# Varying an antibody Fv against the toxin RelE

The target is the bacterial addiction module toxin RelE: MAYRLRFSPAVNKQIRKLDRPVAARIKRYLMNLDLTNPRSSGKPLAGDGGFWRYRAGDYRILATISDEEIIVLVVAISHRRQVYRQK

The starting Fv, numbered sequentially along each chain: VH: QVQLQQSGPRLVRPSQTLSLTCAISGDTSGIGKAFWSWIRQSPSRGLEWLGRTLLSAGGFDDYAVSVKSRITVNPDTSRNQFTLQLNSVTPEDTALYYCAREHLSPSRGVFYFDYWGQGTLVTVSS VL: QSALTQPASVSGSPGQSITISCTGTSSDVEDLNYVSWYQQHPDKAPKVLLYELNKRPSGVSSRFSGSKSGNTASLTISGLQAEDQADYHCSSYVDVNKHVFGGGTKLTVL

In silico complex, binder last:
């Protein structure tokens, strides 16, 4: 049974603001996730039931995985260099 | 039930750094399921969200445009705490500061503030 | 000046219903379906009343309800009680992952 991939309103807006090649890379990564086993890639954060993190190049993707609703919900995207630049 | 306890100096001189700490206690099982925010309140500006951090991983910090050049929110996962650092303060930074848990709505992926600290009145004055 | 506008004050008598508005004033405000509402008694921290426009957390009275029309979200308090006298704040998203609050509304119970 395949999970459905969903985006938060903030992530939808964030993707629209990214450069087109970057947005395409992130979308391609997410479309290639194994949605029958969404935990087969990425890593859990903060123990059981917390956020799940995926990586698409220099971008980190924060999601929740609901086994009850069978949904992967993307809630944030961050660029590694954004953290250093915002200092 | 989650409790947020704030601490830090209540008087800060202009040009110095305002530093506050928020300690998280009670049911800490969900500490990695939330963002952790700082919000301030003044008569002239009302409630003003400042920024947030994620205790479970770095790199997901977000800051309000008005303070982005001066603010850092630092997680301290080993102590279940997070701090606010606001550099180069002026009297306009005088406010009642709150920390808050930014909780994820499970259905829509939006966040709201479901637990708040007790508040710390910080005065910026010579 | 906030991207969300609230009236400075409203008043009502016990038993009445009152409505507090929250109007988006900028295209940067996210969809009003994600508005949250907070109650703040004097010298206390805010407490969440509603999230996602009209959803109540556990322990919040069904006397509090939320709605929207056009560019305005509304908090309705039915069966007004003395303890409802407080400040009320709306909040929404602006831009990506940034929060904004309305200016707040002081409710006086007469």
């Amino acid at each position: 049974m395949a999970y459905r991939l969903r985006f938060s309103p903030a992530v939808n807006k964030q993707i629209r603001k990214l450069d087109r090649p970057v947005a395409a890379r992130i979308k391609r990564y997410l479309m290639n996730l194994d949605l029958t086993n969404p935990r087969s890639s990425g890593k859990p954060l903060a123990g059981d039931g917390g956020f799940w993190r995926y990586r698409a190049g220099d971008y980190r993707i924060l999601a929740t995985i609901s086994d009850e609703e069978i949904i992967v919900l993307v809630v944030a995207i961050s660029h590694r260099r954004q953290v250093y630049r915002q200092k | 039930q989650v409790q947020l306890q704030q601490s830090g100096p209540r008087l800060v001189r202009p040009s110095q750094t305002l530093s506050l700490t928020c300690a998280i206690s009670g049911d800490t099982s969900g500490i990695g399921k939330a963002f952790w925010s700082w919000i301030r309140q003044s008569p002239s500006r009302g409630l003003e969200w400042l920024g947030r951090t994620l205790l479970s991983a770095g790199g997901f910090d977000d800051y309000a445009v008005s303070v982005k050049s001066r603010i850092t929110v630092n997680p301290d996962t080993s102590r279940n705490q997070f701090t606010l650092q606001l550099n180069s303060v002026t009297p306009e930074d005088t406010a009642l500061y709150y920390c808050a848990r930014e909780h994820l709505s499970p259905s829509r992926g939006v966040f709201y503030f479901d637990y708040w600290g007790q508040g710390t009145l910080v005065t910026v004055s010579s | 000046q906030s991207a969300l506008t609230q009236p400075a004050s409203v008043s009502g008598s016990p038993g009445q219903s009152i409505t507090i508005s929250c109007t988006g004033t900028s295209s940067d405000v996210e969809d009003l379906n994600y508005v949250s509402w907070y109650q703040q008694h004097p010298d206390k921290a805010p407490k969440v009343l509603l999230y996602e426009l009209n959803k109540r957390p556990s322990g919040v009275s069904s006397r509090f309800s939320g709605s929207k029309s056009g560019n305005t979200a509304s908090l309705t308090i039915s069966g007004l009680q003395a303890e409802d006298q407080a400040d009320y704040h709306c909040s929404s998203y602006v831009d990506v992952n940034k929060h904004v609050f309305g200016g707040g509304t002081k409710l006086t119970v007469l």

All structures here are computer models, and every effect on binding is predicted from them rather than measured.

## Heavy Gly58Asp

Problem: Heavy Gly58, in CDR-H2, has no lasting contact with the target. What happens when it becomes aspartate?

Solution: The modelled interface improves, and this candidate becomes the baseline. The pose shifts, with Asp58 forming a salt bridge to target Lys43 and resting against target Leu45. An acid probably suits this spot because it reaches a positive charge that glycine cannot, although new light chain contacts may also help.

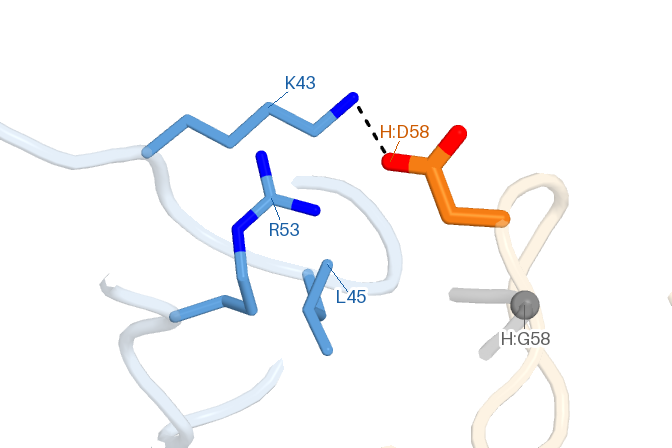
Heavy Gly58Asp near target Lys43, Leu45 and Arg53, with the old residue gray, the new one orange and the target's residues blue. In every panel, a dashed line is a polar contact in that particular model; the text goes by what most predictions agree on, which may be fewer bonds.

## Heavy Ala57Pro

Problem: Next door, heavy Ala57 now makes no consistent target contact. Does a rigid proline matter here?

Solution: The change is predicted to be tolerated, without benefit, so alanine stays. Proline does not engage the target either, and light Val96 loses some packing at no evident cost.

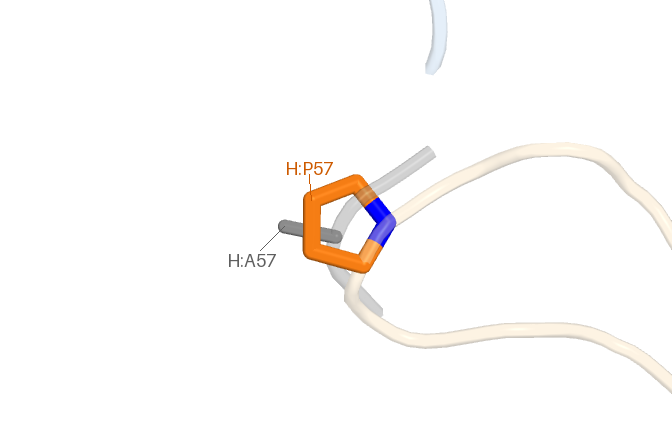
Heavy Ala57Pro, with no target residue near enough to show.

## Heavy Ser56Val

Problem: Heavy Ser56 lies against target Leu45. How does a hydrophobic valine fare beside that leucine?

Solution: Predicted binding is about the same, and the baseline stands. Valine still touches Leu45, but the pose shifts. Heavy Ala57 gains packing on that leucine while heavy Asp58 loses its salt bridge to target Lys43, so gains and losses may cancel.

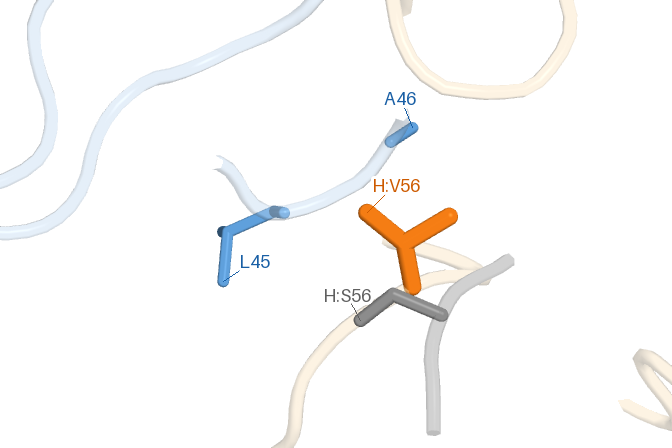
Heavy Ser56Val beside target Leu45 and Ala46.

## Light Tyr93Glu

Problem: In CDR-L3, light Tyr93 rests on target Ala10. What comes of exchanging its ring for glutamate?

Solution: The change is predicted to boost binding and is carried forward. Glu93 keeps the Ala10 contact while its neighbours rearrange: light Asp28 gains a backbone hydrogen bond to target Lys13 and replaces light Asp95 as the salt bridge partner of target Lys17. Negative charge may suit this lysine-bearing helix, though Glu93 forms no salt bridge itself.

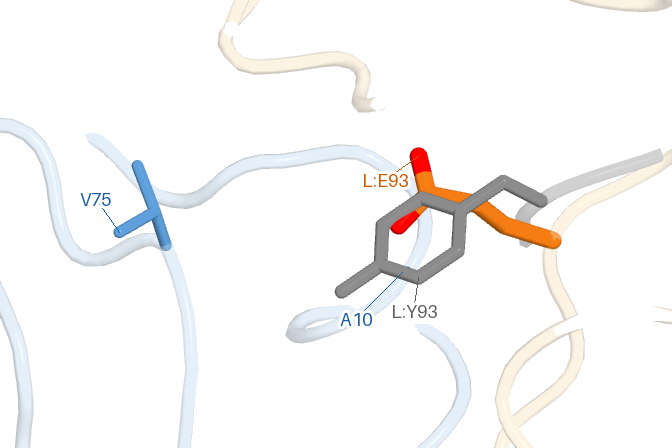
Light Tyr93Glu with target Ala10 and Val75.

## Light Val29Trp

Problem: Light Val29, in CDR-L1, only grazes target Lys13. What does a much larger tryptophan do?

Solution: The modelled interface is no better or worse, and valine remains. Despite its size, tryptophan finds no stable contact. Target Lys13 loses its bond to light Asp28 and pairs with light Asp31, apparently an even trade.

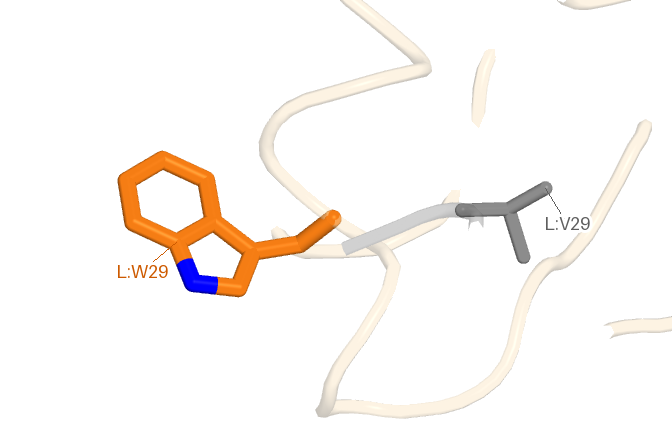
Light Val29Trp, with no target residue within drawing range.

## Heavy Pro106Arg and light Asp95Ala

Problem: Heavy Pro106, in CDR-H3, has no regular target partner, and light Asp95 leans on target Gln14. How do arginine and alanine, respectively, perform?

Solution: This candidate is a better predicted binder, and both changes enter the baseline. Arg106 hydrogen-bonds to the backbone of target Gly49 and touches target Thr64, while Ala95 nestles against target Lys13, Gln14 and Lys17. Light Glu93 also gains a backbone hydrogen bond to Lys13. Arginine's reach or alanine's compact fit against the helix could be responsible, but the pair does not separate them.

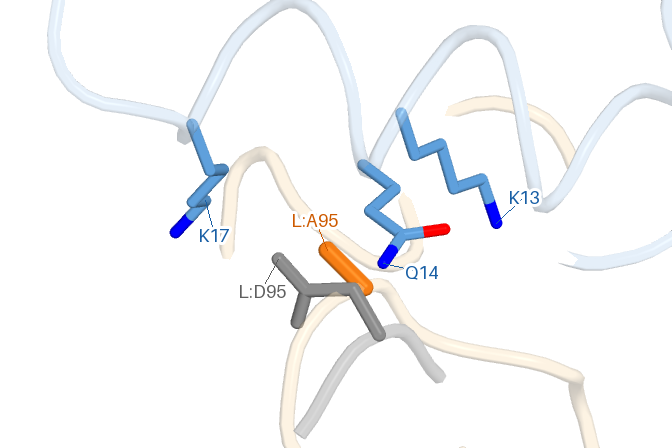
Light Asp95Ala against target Lys13, Gln14 and Lys17.

## Light Val29Leu

Problem: Light Val29 still just brushes target Lys13. Does the slightly longer leucine make a difference?

Solution: Leucine is predicted to be tolerated but is not adopted. It has no settled contact with the target, which probably explains the lack of effect.

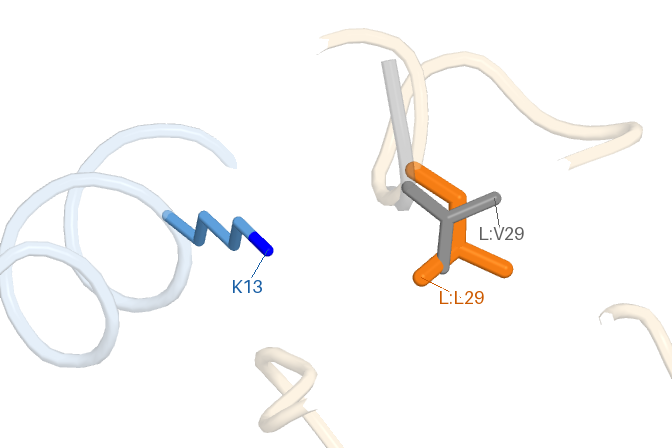
Light Val29Leu near target Lys13.

## Heavy Gly32Val and Lys33His

Problem: In CDR-H1, heavy Gly32 skims target Ala46 and Phe51, while heavy Lys33 hydrogen-bonds to the backbone of target Asp48 and touches target Gly49. What if they become valine and histidine?

Solution: The modelled interface holds level, and neither change is kept. Val32 sits against target Ala46, and His33 against target Gly49 and Gly50. The added packing on this loop may offset the missing hydrogen bond.

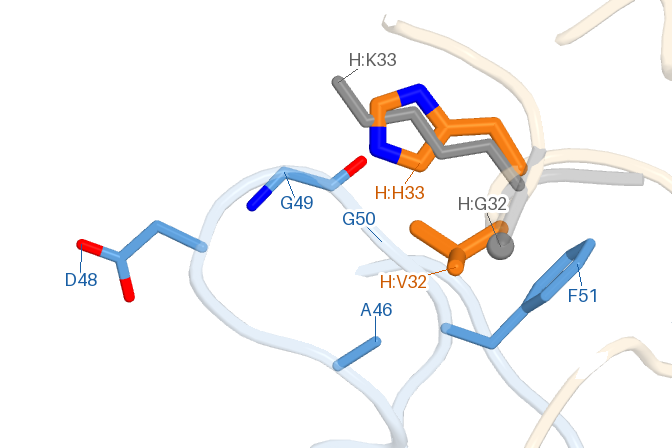
Heavy Gly32Val and Lys33His with target Ala46, Asp48, Gly49, Gly50 and Phe51.

## Heavy Asp61Ser

Problem: Heavy Asp61 makes a backbone hydrogen bond to target Ser78. How does an uncharged serine compare?

Solution: It gives an equivalent predicted binder, so aspartate stays. Ser61 hydrogen-bonds to target Arg81 instead, suggesting that one polar link can stand in for another here.

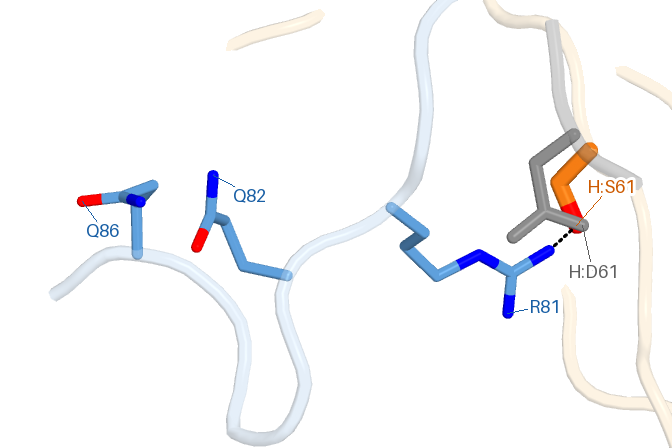
Heavy Asp61Ser near target Arg81, Gln82 and Gln86.

## Heavy Phe35Val and Leu104Ile

Problem: Heavy Phe35 presses on target Leu62 and Ala76, and heavy Leu104 on target Phe51 and Val75. What follows from substituting valine and isoleucine, respectively?

Solution: The modelled interface deteriorates sharply, and the pair is dropped. Val35 touches target Phe51 in place of Leu62 and Ala76, and Ile104 retains only target Val75. Both replacements are hydrophobic, so the likely trouble is size and shape: these beta-branched side chains seem to cover the target's nonpolar strands less well. Either change could carry most of the cost.

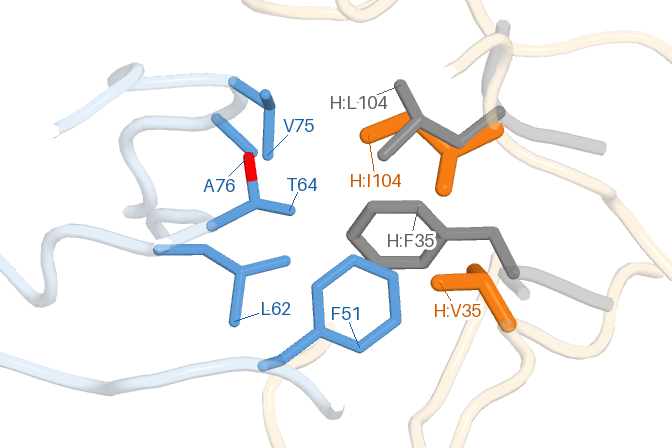
Heavy Phe35Val and Leu104Ile with target Phe51, Leu62, Thr64, Val75 and Ala76.

## Heavy Arg52Asp and light Val29Leu

Problem: Heavy Arg52 makes glancing contact with target Ala76, as light Val29 does with target Lys13. What is the effect of aspartate at the first site and leucine at the second?

Solution: The combination is predicted to be highly damaging and is set aside. Neither new residue holds on to the target. Since light Val29Leu alone is neutral, heavy Arg52Asp is the probable cause. Heavy Asp61 and Asp62 lose their hydrogen bonds to target Ser78, and heavy Phe60 trades target Ile77 for Arg53 and Ile61. Arg52 may therefore help position CDR-H2 while hardly touching the target itself.

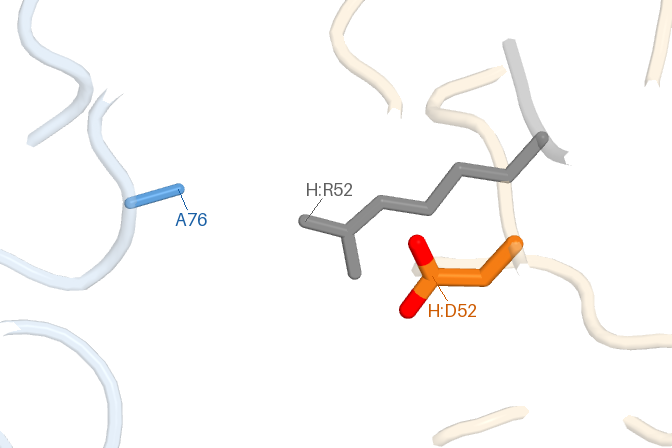
Heavy Arg52Asp beside target Ala76.

## Light Val29Glu

Problem: Light Val29 sits at the fringe of target Lys13. How does a negative glutamate behave there?

Solution: Predicted binding hardly moves, leaving the baseline as it is. Glu29 forms no salt bridge or other persistent contact. Like tryptophan and leucine, it seems poorly placed to engage the target.

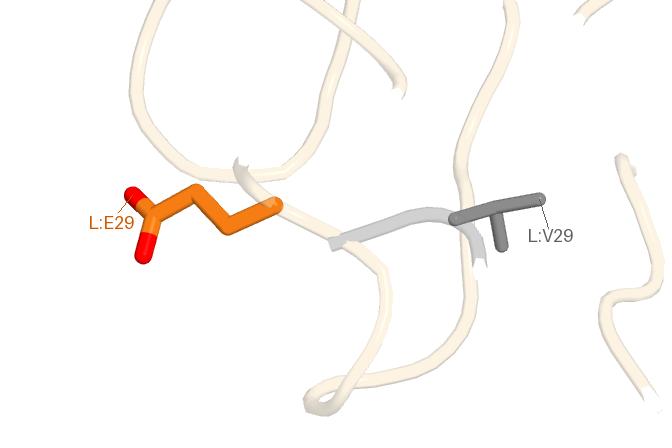
Light Val29Glu, with no target residue close enough to appear.

## Heavy Asp58Gly and light Ala95Asp

Problem: Heavy Asp58 now forms salt bridges with target Lys43 and Arg53, touches target Leu45 and makes a backbone hydrogen bond to target Arg60. Light Ala95 lies against target Lys13, Gln14 and Lys17. What happens when both return to their starting residues?

Solution: The result is a poorer predicted binder, so Asp58 and Ala95 stay. Gly58 merely brushes target Arg53 and Arg60, Asp95 lacks the Lys13 contact, and heavy Asp61 and Asp62 let go of target Ser78. Losing the salt bridges is a plausible cause, given the earlier gain from Asp58 alone, but the light change may contribute.

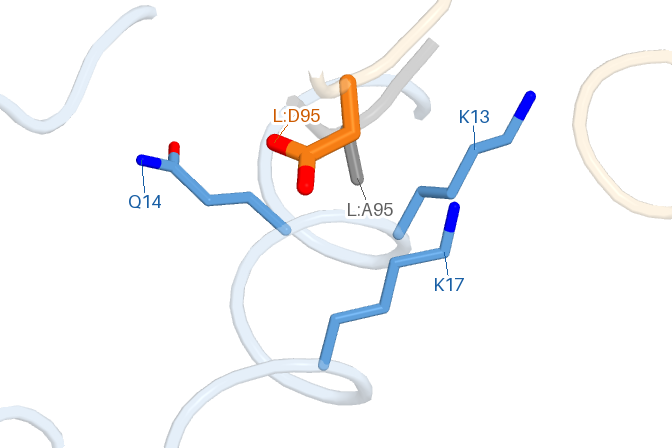
Light Ala95Asp with target Lys13, Gln14 and Lys17.

## Heavy Lys33Arg

Problem: Heavy Lys33 bonds to the backbone of target Asp48 and rests on target Gly49. Does arginine act differently?

Solution: The swap is predicted to be neutral, and lysine is retained. Arg33 preserves both interactions and also touches target Gly50, so the two long, basic side chains appear to do much the same job.

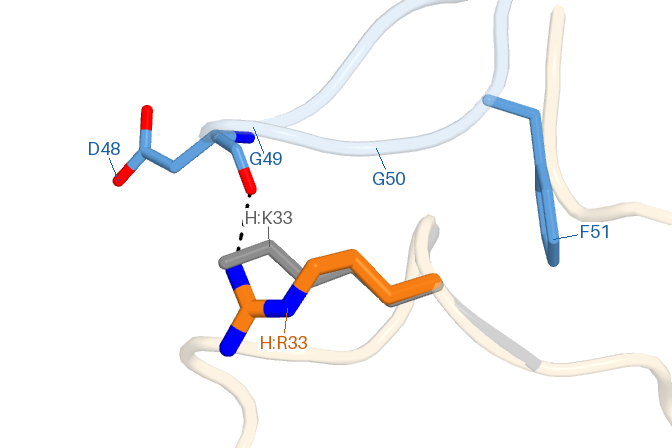
Heavy Lys33Arg beside target Asp48, Gly49, Gly50 and Phe51.

## Heavy Ser107Glu and Arg108Phe

Problem: Heavy Ser107 grazes target Arg6, and heavy Arg108 puts its own positive charge near that residue. How do glutamate and phenylalanine fare in their respective places?

Solution: Together they are predicted to be tolerated, with no gain, and the baseline is unchanged. Glu107 finds no partner, while Phe108 meets target Pro9. The like-charge pairing disappears, but heavy Leu104 loses contact with target Phe51, perhaps cancelling any benefit.

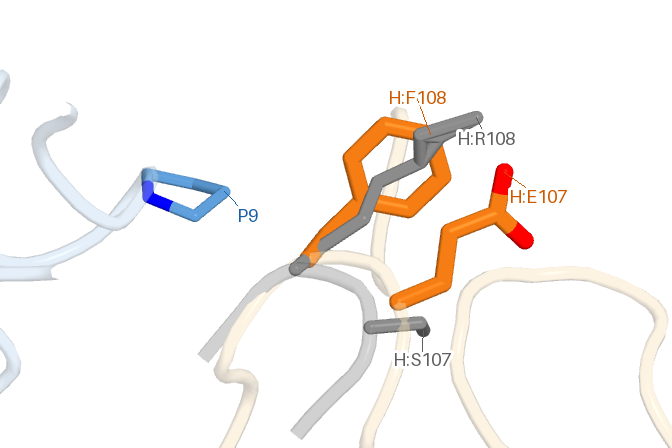
Heavy Ser107Glu and Arg108Phe near target Pro9.

## Heavy Arg106His

Problem: Heavy Arg106 hydrogen-bonds to the backbone of target Gly49 and lies along target Thr64. What does a shorter histidine do?

Solution: The candidate matches the baseline in predicted binding and does not replace it. His106 only skims target Thr64 and Leu73. Arginine's contacts thus look dispensable, hinting that the earlier paired gain owes more to light Ala95 or to removing the proline.

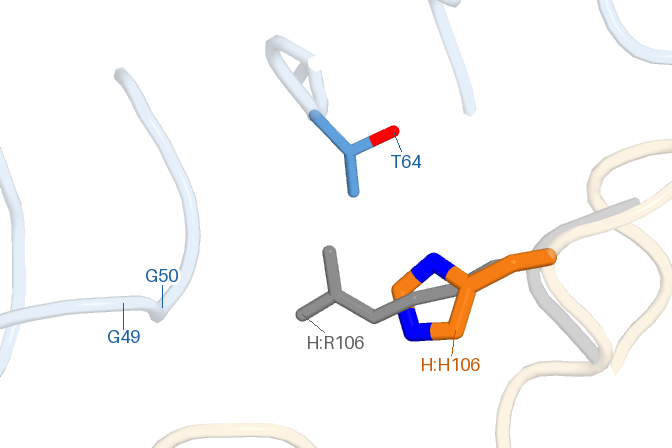
Heavy Arg106His with target Gly49, Gly50 and Thr64.

## Heavy Gly32Lys and Gly59His

Problem: Heavy Gly32 lightly touches target Ala46 and Phe51, and heavy Gly59 makes a backbone hydrogen bond to target Arg60. What happens with lysine and histidine, respectively?

Solution: The modelled interface neither improves nor deteriorates, and both glycines remain. Lys32 has the same faint contacts and His59 the same backbone bond, so the added side chains seem to contribute little.

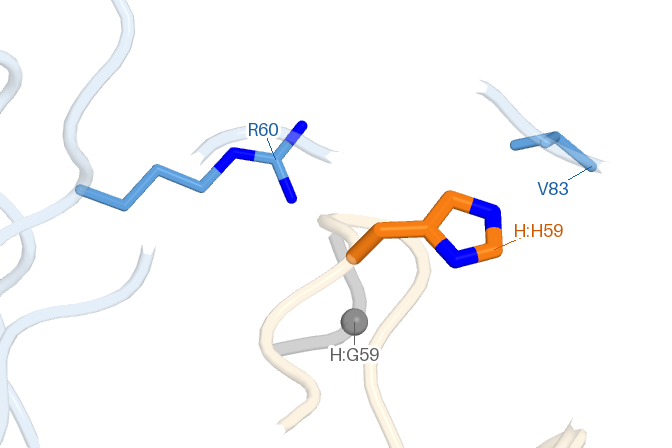
Heavy Gly59His near target Arg60 and Val83.

## The final design

The best design is the baseline carrying heavy Gly58Asp and Pro106Arg with light Tyr93Glu and Asp95Ala. It is a far better predicted binder than the start, and its interface is modelled with confidence.

Its sequence: VH: QVQLQQSGPRLVRPSQTLSLTCAISGDTSGIGKAFWSWIRQSPSRGLEWLGRTLLSADGFDDYAVSVKSRITVNPDTSRNQFTLQLNSVTPEDTALYYCAREHLSRSRGVFYFDYWGQGTLVTVSS VL: QSALTQPASVSGSPGQSITISCTGTSSDVEDLNYVSWYQQHPDKAPKVLLYELNKRPSGVSSRFSGSKSGNTASLTISGLQAEDQADYHCSSEVAVNKHVFGGGTKLTVL

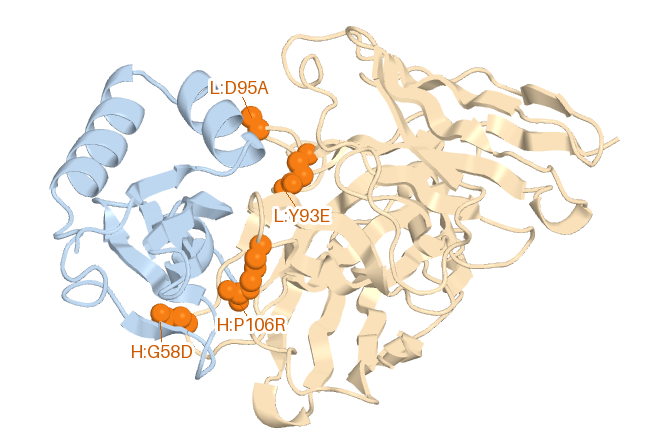
The final complex, with the target pale blue, the binder pale orange and side chains that differ from the start as orange spheres.

## What RelE wants from a binder

The predictions favor large hydrophobic side chains over the target's strands. Heavy Phe35, Leu54, Phe60, Leu104 and Phe111 together cover target Phe51, Leu62, Val75 and Ala76. Beside this patch, they favor aspartate at heavy 58, facing target Lys43 and Arg53, with the following residues hydrogen-bonding to target Arg60 and Ser78.

Along the target helix from Ala10 to Lys17, the preferred combination is glutamate at light 93 and a small alanine at light 95, though the alanine is never tested alone. Light 29 and heavy 32, 33, 56, 57, 59, 61 and 106 to 108 accept other residues with little predicted effect.

The predictions argue against placing valine and isoleucine together at heavy 35 and 104, reversing the charge of heavy Arg52, or giving up heavy Asp58 along with light Ala95.